The nanobody covered a patch of CTP--molybdopterin cytidylyltransferase made up of a strand near the C-terminus, the neighbouring strand and loops, and one side of a helix. The patch offered exposed backbone and hydrophobic side chains, bordered by charged ones. All structures and effects on binding described here were computed, with outcomes reflecting how a modelled interface was judged, and none was measured.

Target: MTTGAILLAAGFSRRFGSIKLNAVLSDGCTVFQHTSRLLSATVNEWVVVTRPALLDAGVLQRSGISQSQVVLCHDADMGMGHSLACGIRALPDHWDACLVCLADMPFIKSATLQQLQAMATPHRIIIPVFNQHRGHPICFGRDFFAELAHSQGDTGGRELIKRHADKVELVAVNDAGILQDIDTPEDLTAC

Starting nanobody: QVQLQESGGGLVQAGGSLRLSCAASGTIYSIHSMGWYRQAPGKEREFVATIGRDGNAGYADSVKGRFTISRDNAKNTVYLQMNSLKPEDTAVYYCAVLFVDGEIYEYWGQGTQVTVSS

The predicted pose of the binder on its target:
């Protein structure tokens, strides 16, 4: 049973006014570095999905990511669903499940990723819940990879989740970070 | 209304065993995950074990091989069998239950004390 991760790092928020993944958190790391460091410490195999403009802006600098982990997605500006589809099409054949992680959510605890990996199965969609709200990352079993490879728009698999509601397993986590993205500069102080 | 009843805590010597149980009662539709968390004094609440509807179980690394989670869906009850207990397992143990009835309902127990003496 192999569970890998996709780190979606191809989007940005118009409300932030700059490249939010390069913004520096209280620990001195960028938003991207903080999230990538979490994955490096908790997930054995993972890839980062980004686009040429963000790569050129240095988003991946000093993150220890090898070239073989980078998936370039040329249509990422068409929405998060396109970024996810790019990542899924690039996955190794031996992955039985995939954590879909968002690079702008740096506050997720390592214990949450460990818990989601422990629950992973080829046949279910595992969704963390905190304070009665669904959050991220979402773990998709391999049974859903073919459908995810055709994802479009902004929802990042949301329509697929609706179609397969009977395959969803909700998992309680003690982690508000599953709900906390960086969307405005005020969010940088949420740590 | 859903109520959680935790039981099975107490004082035990190192190397001993305890079995925790948590029964959910009330109007319940579909229970998703059930799990156990623990909090030692001065520490954050941490994940111990979680079990899904299909019996797929996950464990924190610190308890793998020593603890076993199980559930009885007919009784809406989750169990934690704790073997080879160590002093560092001393904590308040909380059960958590998620169920869905159009909405997500998240319930946490009041906690049961487990104390492991050396």
């Amino acid at each position: 049973m192999t569970t890998g991760a996709i780190l979606l790092a191809a989007g940005f928020s118009r409300r932030f006014g700059s490249i939010k993944l390069n913004a520096v958190l209280s620990d001195g790391c960028t938003v991207f570095q903080h999230t990538s460091r979490l994955l490096s410490a908790t997930v054995n195999e993972w890839v980062v999905v980004t686009r040429p403009a963000l790569l050129d802006a240095g988003v991946l600098q000093r993150s220890g990511i090898s070239q073989s982990q980078v998936v370039l997605c040329h249509d990422a500006d068409m929405g998060m669903g396109h970024s996810l589809a790019c990542g899924i099409r690039a996955l190794p054949d031996h992955w039985d499940a995939c954590l879909v992680c968002l690079a702008d959510m740096p506050f997720i605890k390592s214990a949450t990723l460990q818990q989601l990996q422990a629950m992973a199965t080829p046949h279910r969609i595992i969704i963390p819940v905190f304070n009665q709200h669904r959050g991220h990352p979402i773990c998709f079993g391999r049974d859903f990879f073919a459908e995810l490879a055709h994802s479009q728009g902004d929802t990042g698999g949301r329509e697929l989740i609706k179609r397969h509601a009977d395959k969803v397993e909700l998992v309680a986590v003690n982690d508000a970070g599953i709900l906390q993205d960086i969307d405005t500069p005020e969010d940088l102080t949420a740590c | 209304q859903v109520q959680l009843q935790e039981s099975g805590g107490g004082l035990v010597q190192a190397g001993g065993s305890l079995r925790l149980s948590c029964a959910a009662s009330g109007t319940i539709y579909s229970i998703h995950s059930m799990g156990w968390y623990r909090q030692a004094p001065g520490k954050e609440r941490e994940f111990v074990a979680t079990i899904g509807r299909d019996g797929n179980a996950g464990y924190a690394d610190s308890v793998k091989g020593r603890f076993t989670i199980s559930r009885d869906n007919a009784k809406n009850t989750v169990y934690l069998q704790m073997n080879s207990l160590k002093p560092e397992d001393t904590a308040v143990y909380y059960c958590a239950v998620l169920f869905v009835d159009g909405e997500i309902y998240e319930y946490w127990g009041q906690g049961t004390q487990v104390t492991v003496s050396s």

Residues are numbered sequentially along each chain, without an antibody numbering scheme. Each mutant was built on the reference, the best design up to that point, and compared with it.

Y105Q changed a CDR3 tyrosine that had no steady contact with the target. The mutant was predicted to be a stronger binder and became the reference. Gln105 made no lasting contact either, and some hydrogen bonds elsewhere disappeared, so the contacts did not explain the gain.

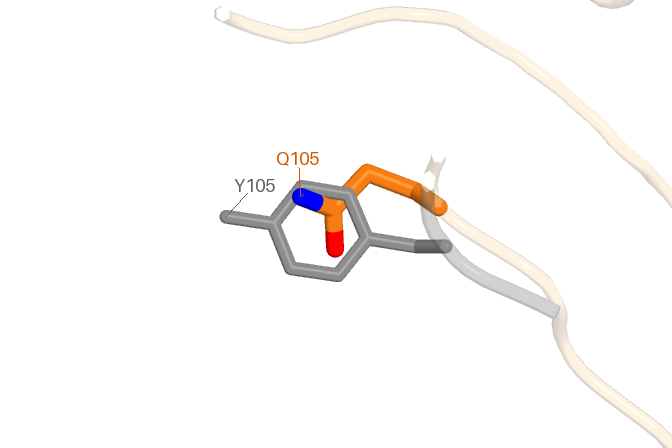
Y105Q, with no target residue near enough to draw; close-ups show old side chains in gray, new ones in orange and target residues in blue. Here and below, any dashes link polar atoms that lie close in one sampled model; a bond that most other predictions lack is treated as absent in the text.

D54P replaced the CDR2 aspartate that formed a salt bridge with the target's Arg124. Against the reference, it likely lost on binding by a wide margin. The model could not place the binder reliably. Proline removes both the charge and the backbone NH, and may have distorted the loop.

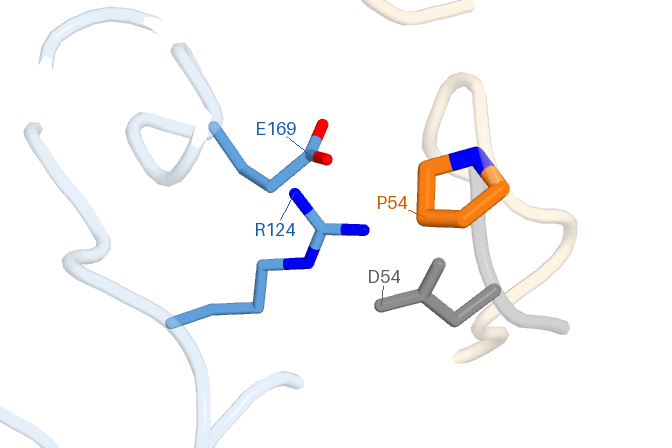
D54P beside target Arg124 and Glu169.

I104W altered a CDR3 residue that lay against the target's Val129, Gln132, Arg134 and Leu170. Predicted binding deteriorated sharply. No dependable complex emerged, plausibly because the indole was too large for this space.

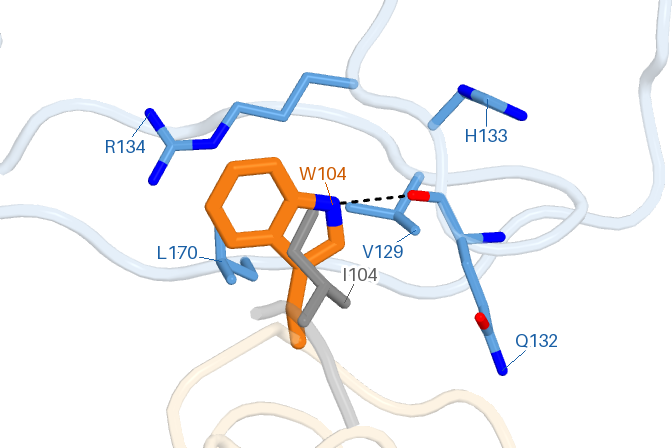
I104W among target Val129, Gln132, Arg134 and Leu170.

D54S put a small polar residue in place of the aspartate paired with target Arg124. The mutant was expected to roughly equal the reference in binding and was not kept. Ser54 hydrogen-bonded to target Glu169 through both side chain and backbone, which may have offset the missing salt bridge.

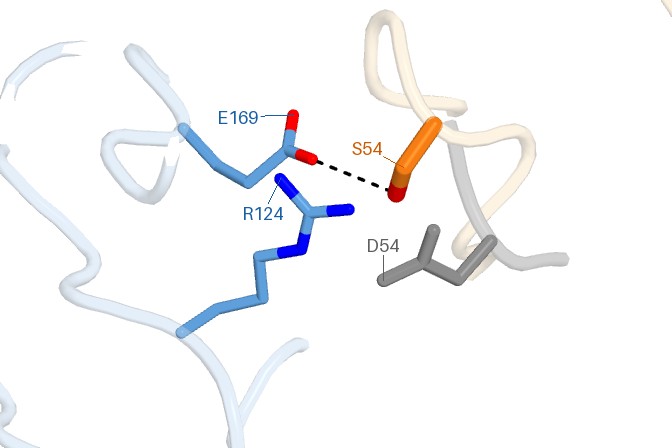
D54S with target Arg124 and Glu169.

D54V exchanged the same salt-bridging aspartate for a branched hydrophobic residue. It was predicted to be a weaker binder. Val54 only grazed target Arg124 and Glu169, and binder His32 lost its hydrogen bond to the target's Leu170 backbone. Unlike serine, valine apparently offered no polar contact in return.

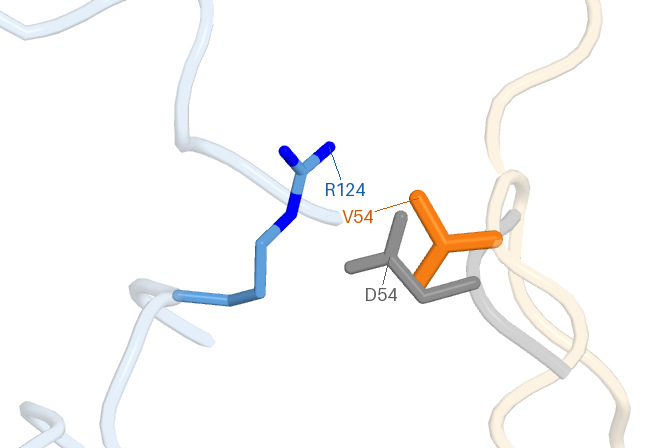
D54V next to target Arg124.

G52S added a side chain to a CDR2 glycine that just brushed target Met119 and Glu169. It likely lost to the reference on binding. Ser52 rested against Glu169, while binder Thr50 and Asn56 lost hydrogen bonds to target Gln115 and Met119. The hydroxyl may have been awkward to accommodate in a tight spot.

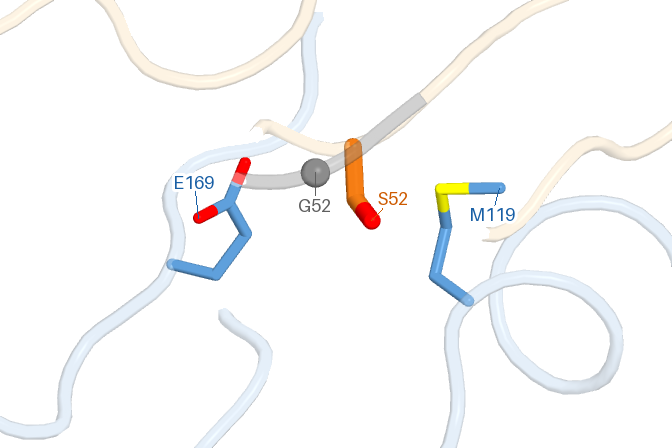
G52S near target Met119 and Glu169.

N56Y replaced a CDR2 asparagine hydrogen-bonded to the backbone of target Met119. Modelled binding deteriorated. Tyr56 hydrogen-bonded to target Thr121 and lay against it and Arg124, but the binder shifted, and its His32 and Ser33 lost their bonds to the target's Leu170 backbone. The ring's new contacts seemed to come at the cost of the hold on the strand.

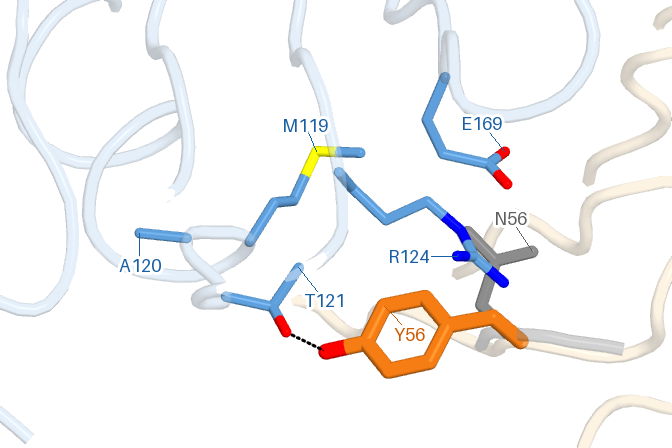
N56Y near target Met119, Thr121 and Arg124, with the old binder overlaid on the new pose.

T50E+G58S+E106T touched both CDR2 and CDR3. Thr50 had met target Gln115 and Met119, Gly58 had skimmed Ala118 and Met119, and Glu106 had hydrogen-bonded to the Gln132 backbone. The mutant was expected to fall far short of the reference in binding. Its placement was uncertain. A charge pressed against Met119 was one possible cause, but no change was tested alone.

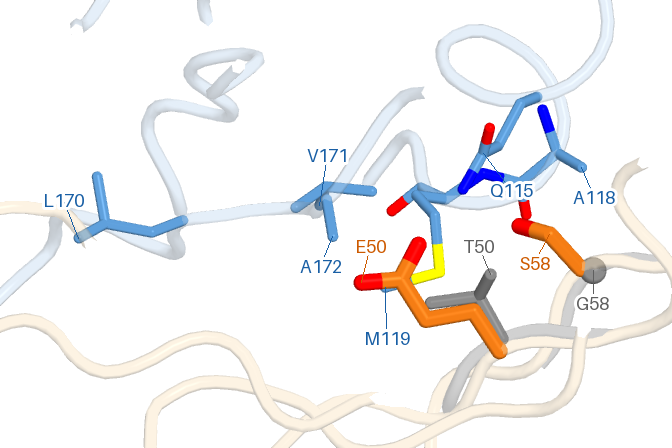
T50E and G58S overlaid on the earlier pose, with target Gln115, Ala118 and Met119.

G52A placed a methyl group on the glycine that brushed target Met119 and Glu169. It was predicted to be about as effective a binder, and the reference stood. Ala52 contacted Glu169 without costing the Thr50 and Asn56 hydrogen bonds that serine had, suggesting room for a methyl but little more.

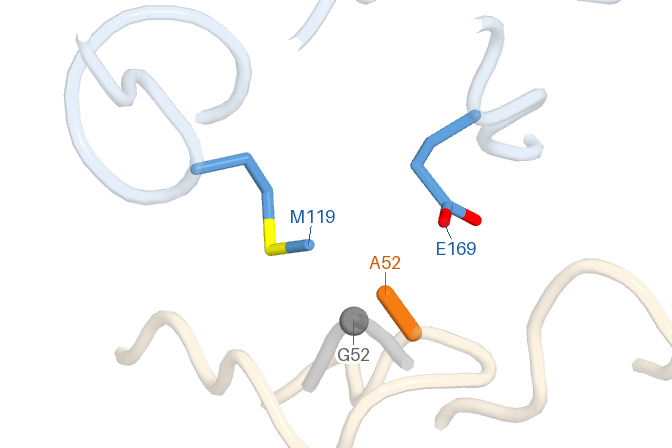
G52A near target Met119 and Glu169.

S33Y+G58W+E106A involved Ser33 in CDR1, which bonded to the target's Leu170 backbone and touched Val171, along with Gly58 near the helix and Glu106, bonded to target Gln132. It likely lost heavily on binding. No credible binding mode was found. Large rings replacing small residues could have crowded the interface, though the loss of Glu106 may also have mattered.

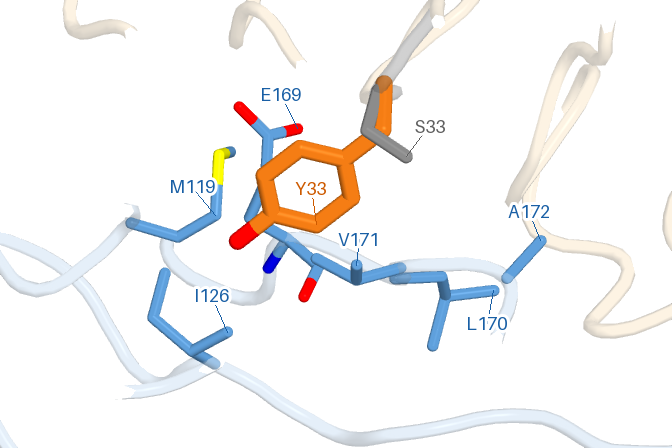
S33Y overlaid on the earlier pose, with target Glu169, Leu170 and Val171.

H32F+D54Y+L98I changed all three CDRs. His32 had bonded to the backbone of target Val168 and Leu170, Asp54 had paired with Arg124, and Leu98 had covered Val129 and Leu170 through Ala172. Predicted binding remained comparable, and the mutant was set aside. Phe32 touched Leu170 without the hydrogen bonds, Tyr54 lay against Arg124 and Asp166 and bonded to the latter's backbone, and Ile98 kept leucine's partners. Gains and losses may have cancelled.

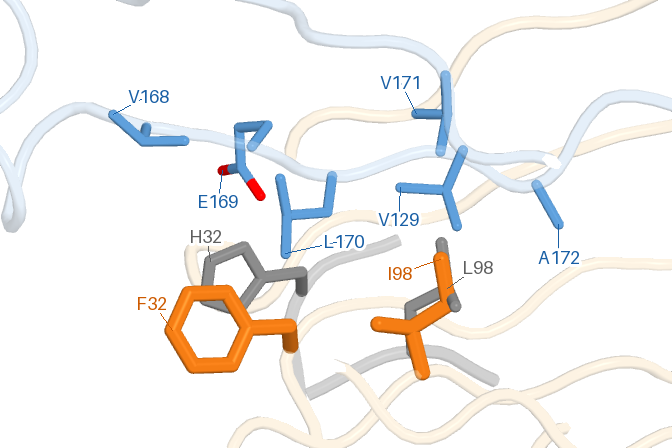
L98I and H32F with target Val129 and the Val168 to Ala172 strand.

T50I+L98F+E106H replaced Thr50 at the target's Gln115 and Met119, Leu98 on the hydrophobic patch around Val129, and Glu106 at the Gln132 backbone. The mutant was expected to bind far less well than the reference. The model did not settle on a complex. Phenylalanine may have overfilled the patch, but the changes could not be separated.

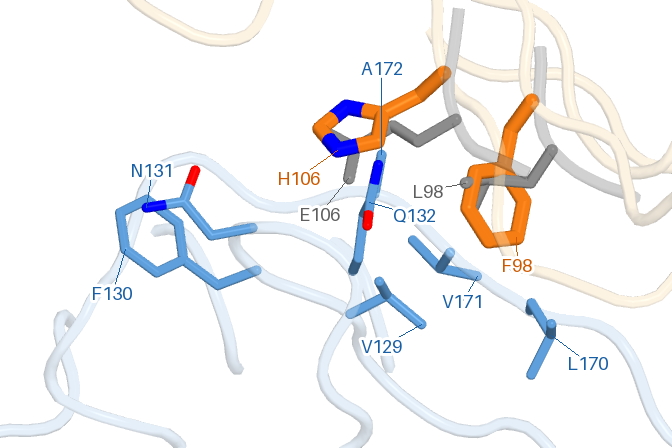
L98F and E106H with target Val129, Gln132 and Leu170.

I104V trimmed a carbon from the isoleucine lying against target Val129, Gln132, Arg134 and Leu170. It was predicted to be a stronger binder and became the reference, retaining Y105Q. Val104 kept those partners, while binder Val100, Glu106 and Asn56 gained contact with target Leu170, Gln132 and Thr121, respectively. Together with the tryptophan result, this suggested that a compact side chain let CDR3 sit more snugly.

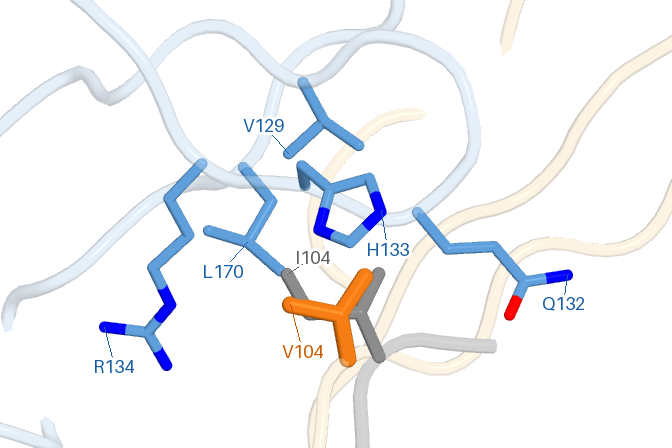
I104V among target Val129, Gln132, Arg134 and Leu170.

S33T+G52R+A57G changed Ser33, which held the target's Leu170 backbone and touched Val171, and Gly52 and Ala57, both lightly touching Met119. It likely lost on binding by a large margin. Arg52 formed a salt bridge with target Glu169 and bonded to the Met119 backbone, but came close to the like-charged Arg124. Binder His32 and Thr33 no longer bonded to the strand, perhaps displaced by the bulky arginine, although its effect was not isolated.

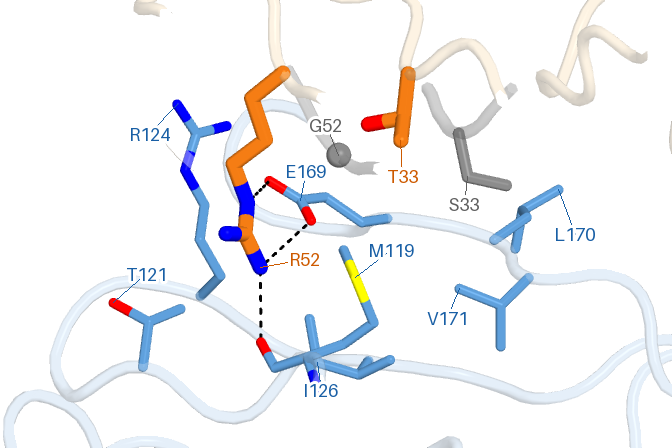
G52R and S33T with target Met119, Arg124, Glu169 and Leu170.

F99E introduced a charge at a CDR3 position that only grazed target Leu170. Computed binding deteriorated. Glu99 found no steady partner, binder His32 lost target Val168, and binder Val104 lost Arg134. The phenylalanine may have supported the loops despite its slight direct contact.

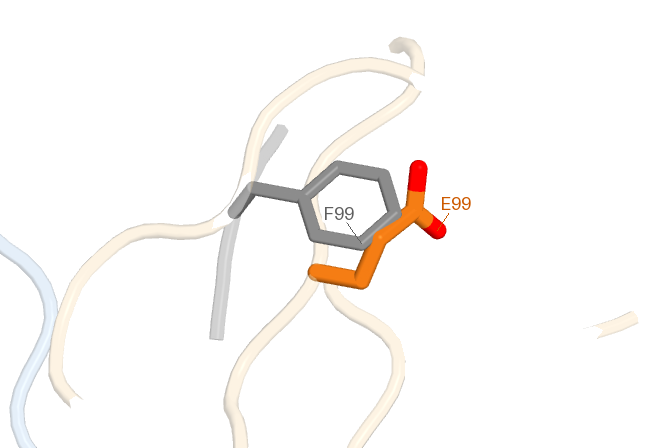
F99E, with no target residue near enough to draw.

H32N+S33T+R53P altered residues along the target strand. His32 had bonded to the Val168 and Leu170 backbone, and Ser33 to that of Leu170. Arg53 had bonded to Val168 and formed a salt bridge with Glu169, while lying near the like-charged Arg124. The mutant was expected to surpass the reference in binding and took its place. Asn32 and Thr33 preserved their predecessors' hydrogen bonds, Thr33 and Pro53 rested against Glu169, and binder Asn56 gained a bond to it. Relief of repulsion or a stiffer CDR2 may have helped, but no single change could be credited.

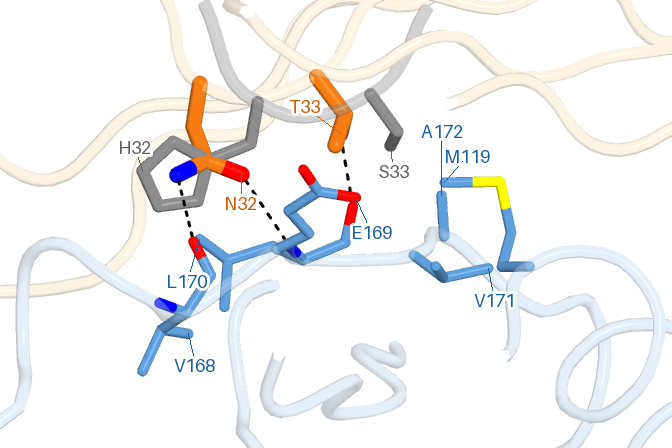
H32N and S33T with target Val168, Glu169 and Leu170.

L98I, on its own, changed the leucine now touching target Val129, Leu170 and Ala172. The mutant was predicted to be a similarly effective binder and was not adopted. Ile98 kept these contacts and added Val171, suggesting that either aliphatic shape fitted.

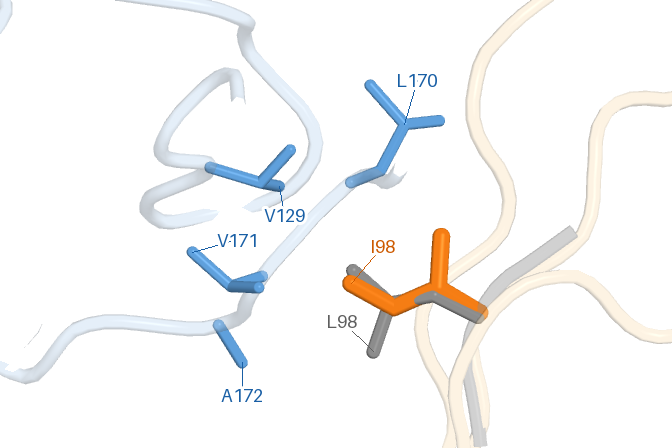
L98I with target Val129, Leu170, Val171 and Ala172.

The best design carried H32N+S33T+R53P+I104V+Y105Q. It was predicted to bind far better than the starting nanobody, with a confidently modelled interface.

Final nanobody: QVQLQESGGGLVQAGGSLRLSCAASGTIYSINTMGWYRQAPGKEREFVATIGPDGNAGYADSVKGRFTISRDNAKNTVYLQMNSLKPEDTAVYYCAVLFVDGEVQEYWGQGTQVTVSS

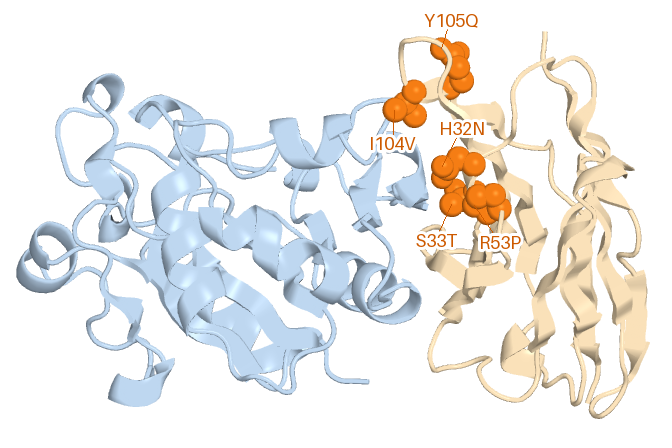
The final complex, with the target in pale blue, the binder in pale orange and side chains differing from the start as orange spheres.

Overall, the predictions favored a binder that hydrogen-bonded to the exposed backbone of target Val168 and Leu170, as the compact polar Asn32 and Thr33 did. They favored modest aliphatic side chains over target Val129 and Leu170: leucine or isoleucine at binder position 98 and valine at 104. Glu106 held the target's Gln132 backbone, and every mutant replacing it fared badly, though always alongside other changes. The framework extended the interface, with Tyr37 and Phe47 at target Gln115, Glu44 at Lys109, Arg45 at Asn174 and Trp108 at Ala172.

In CDR2, the predictions favored glycine or alanine at 52, a side chain capable of polar contact at 54, such as aspartate or serine, and asparagine at 56. Thr50 covered target Met119, and proline fitted at 53 in the combination tested. Glutamine was preferred to tyrosine at 105 for reasons that remained unclear. The changes to avoid were large rings at 56 or 104, serine at 52, proline or valine at 54 and glutamate at 99. New contacts were a poor trade when they loosened the hold on the target strand.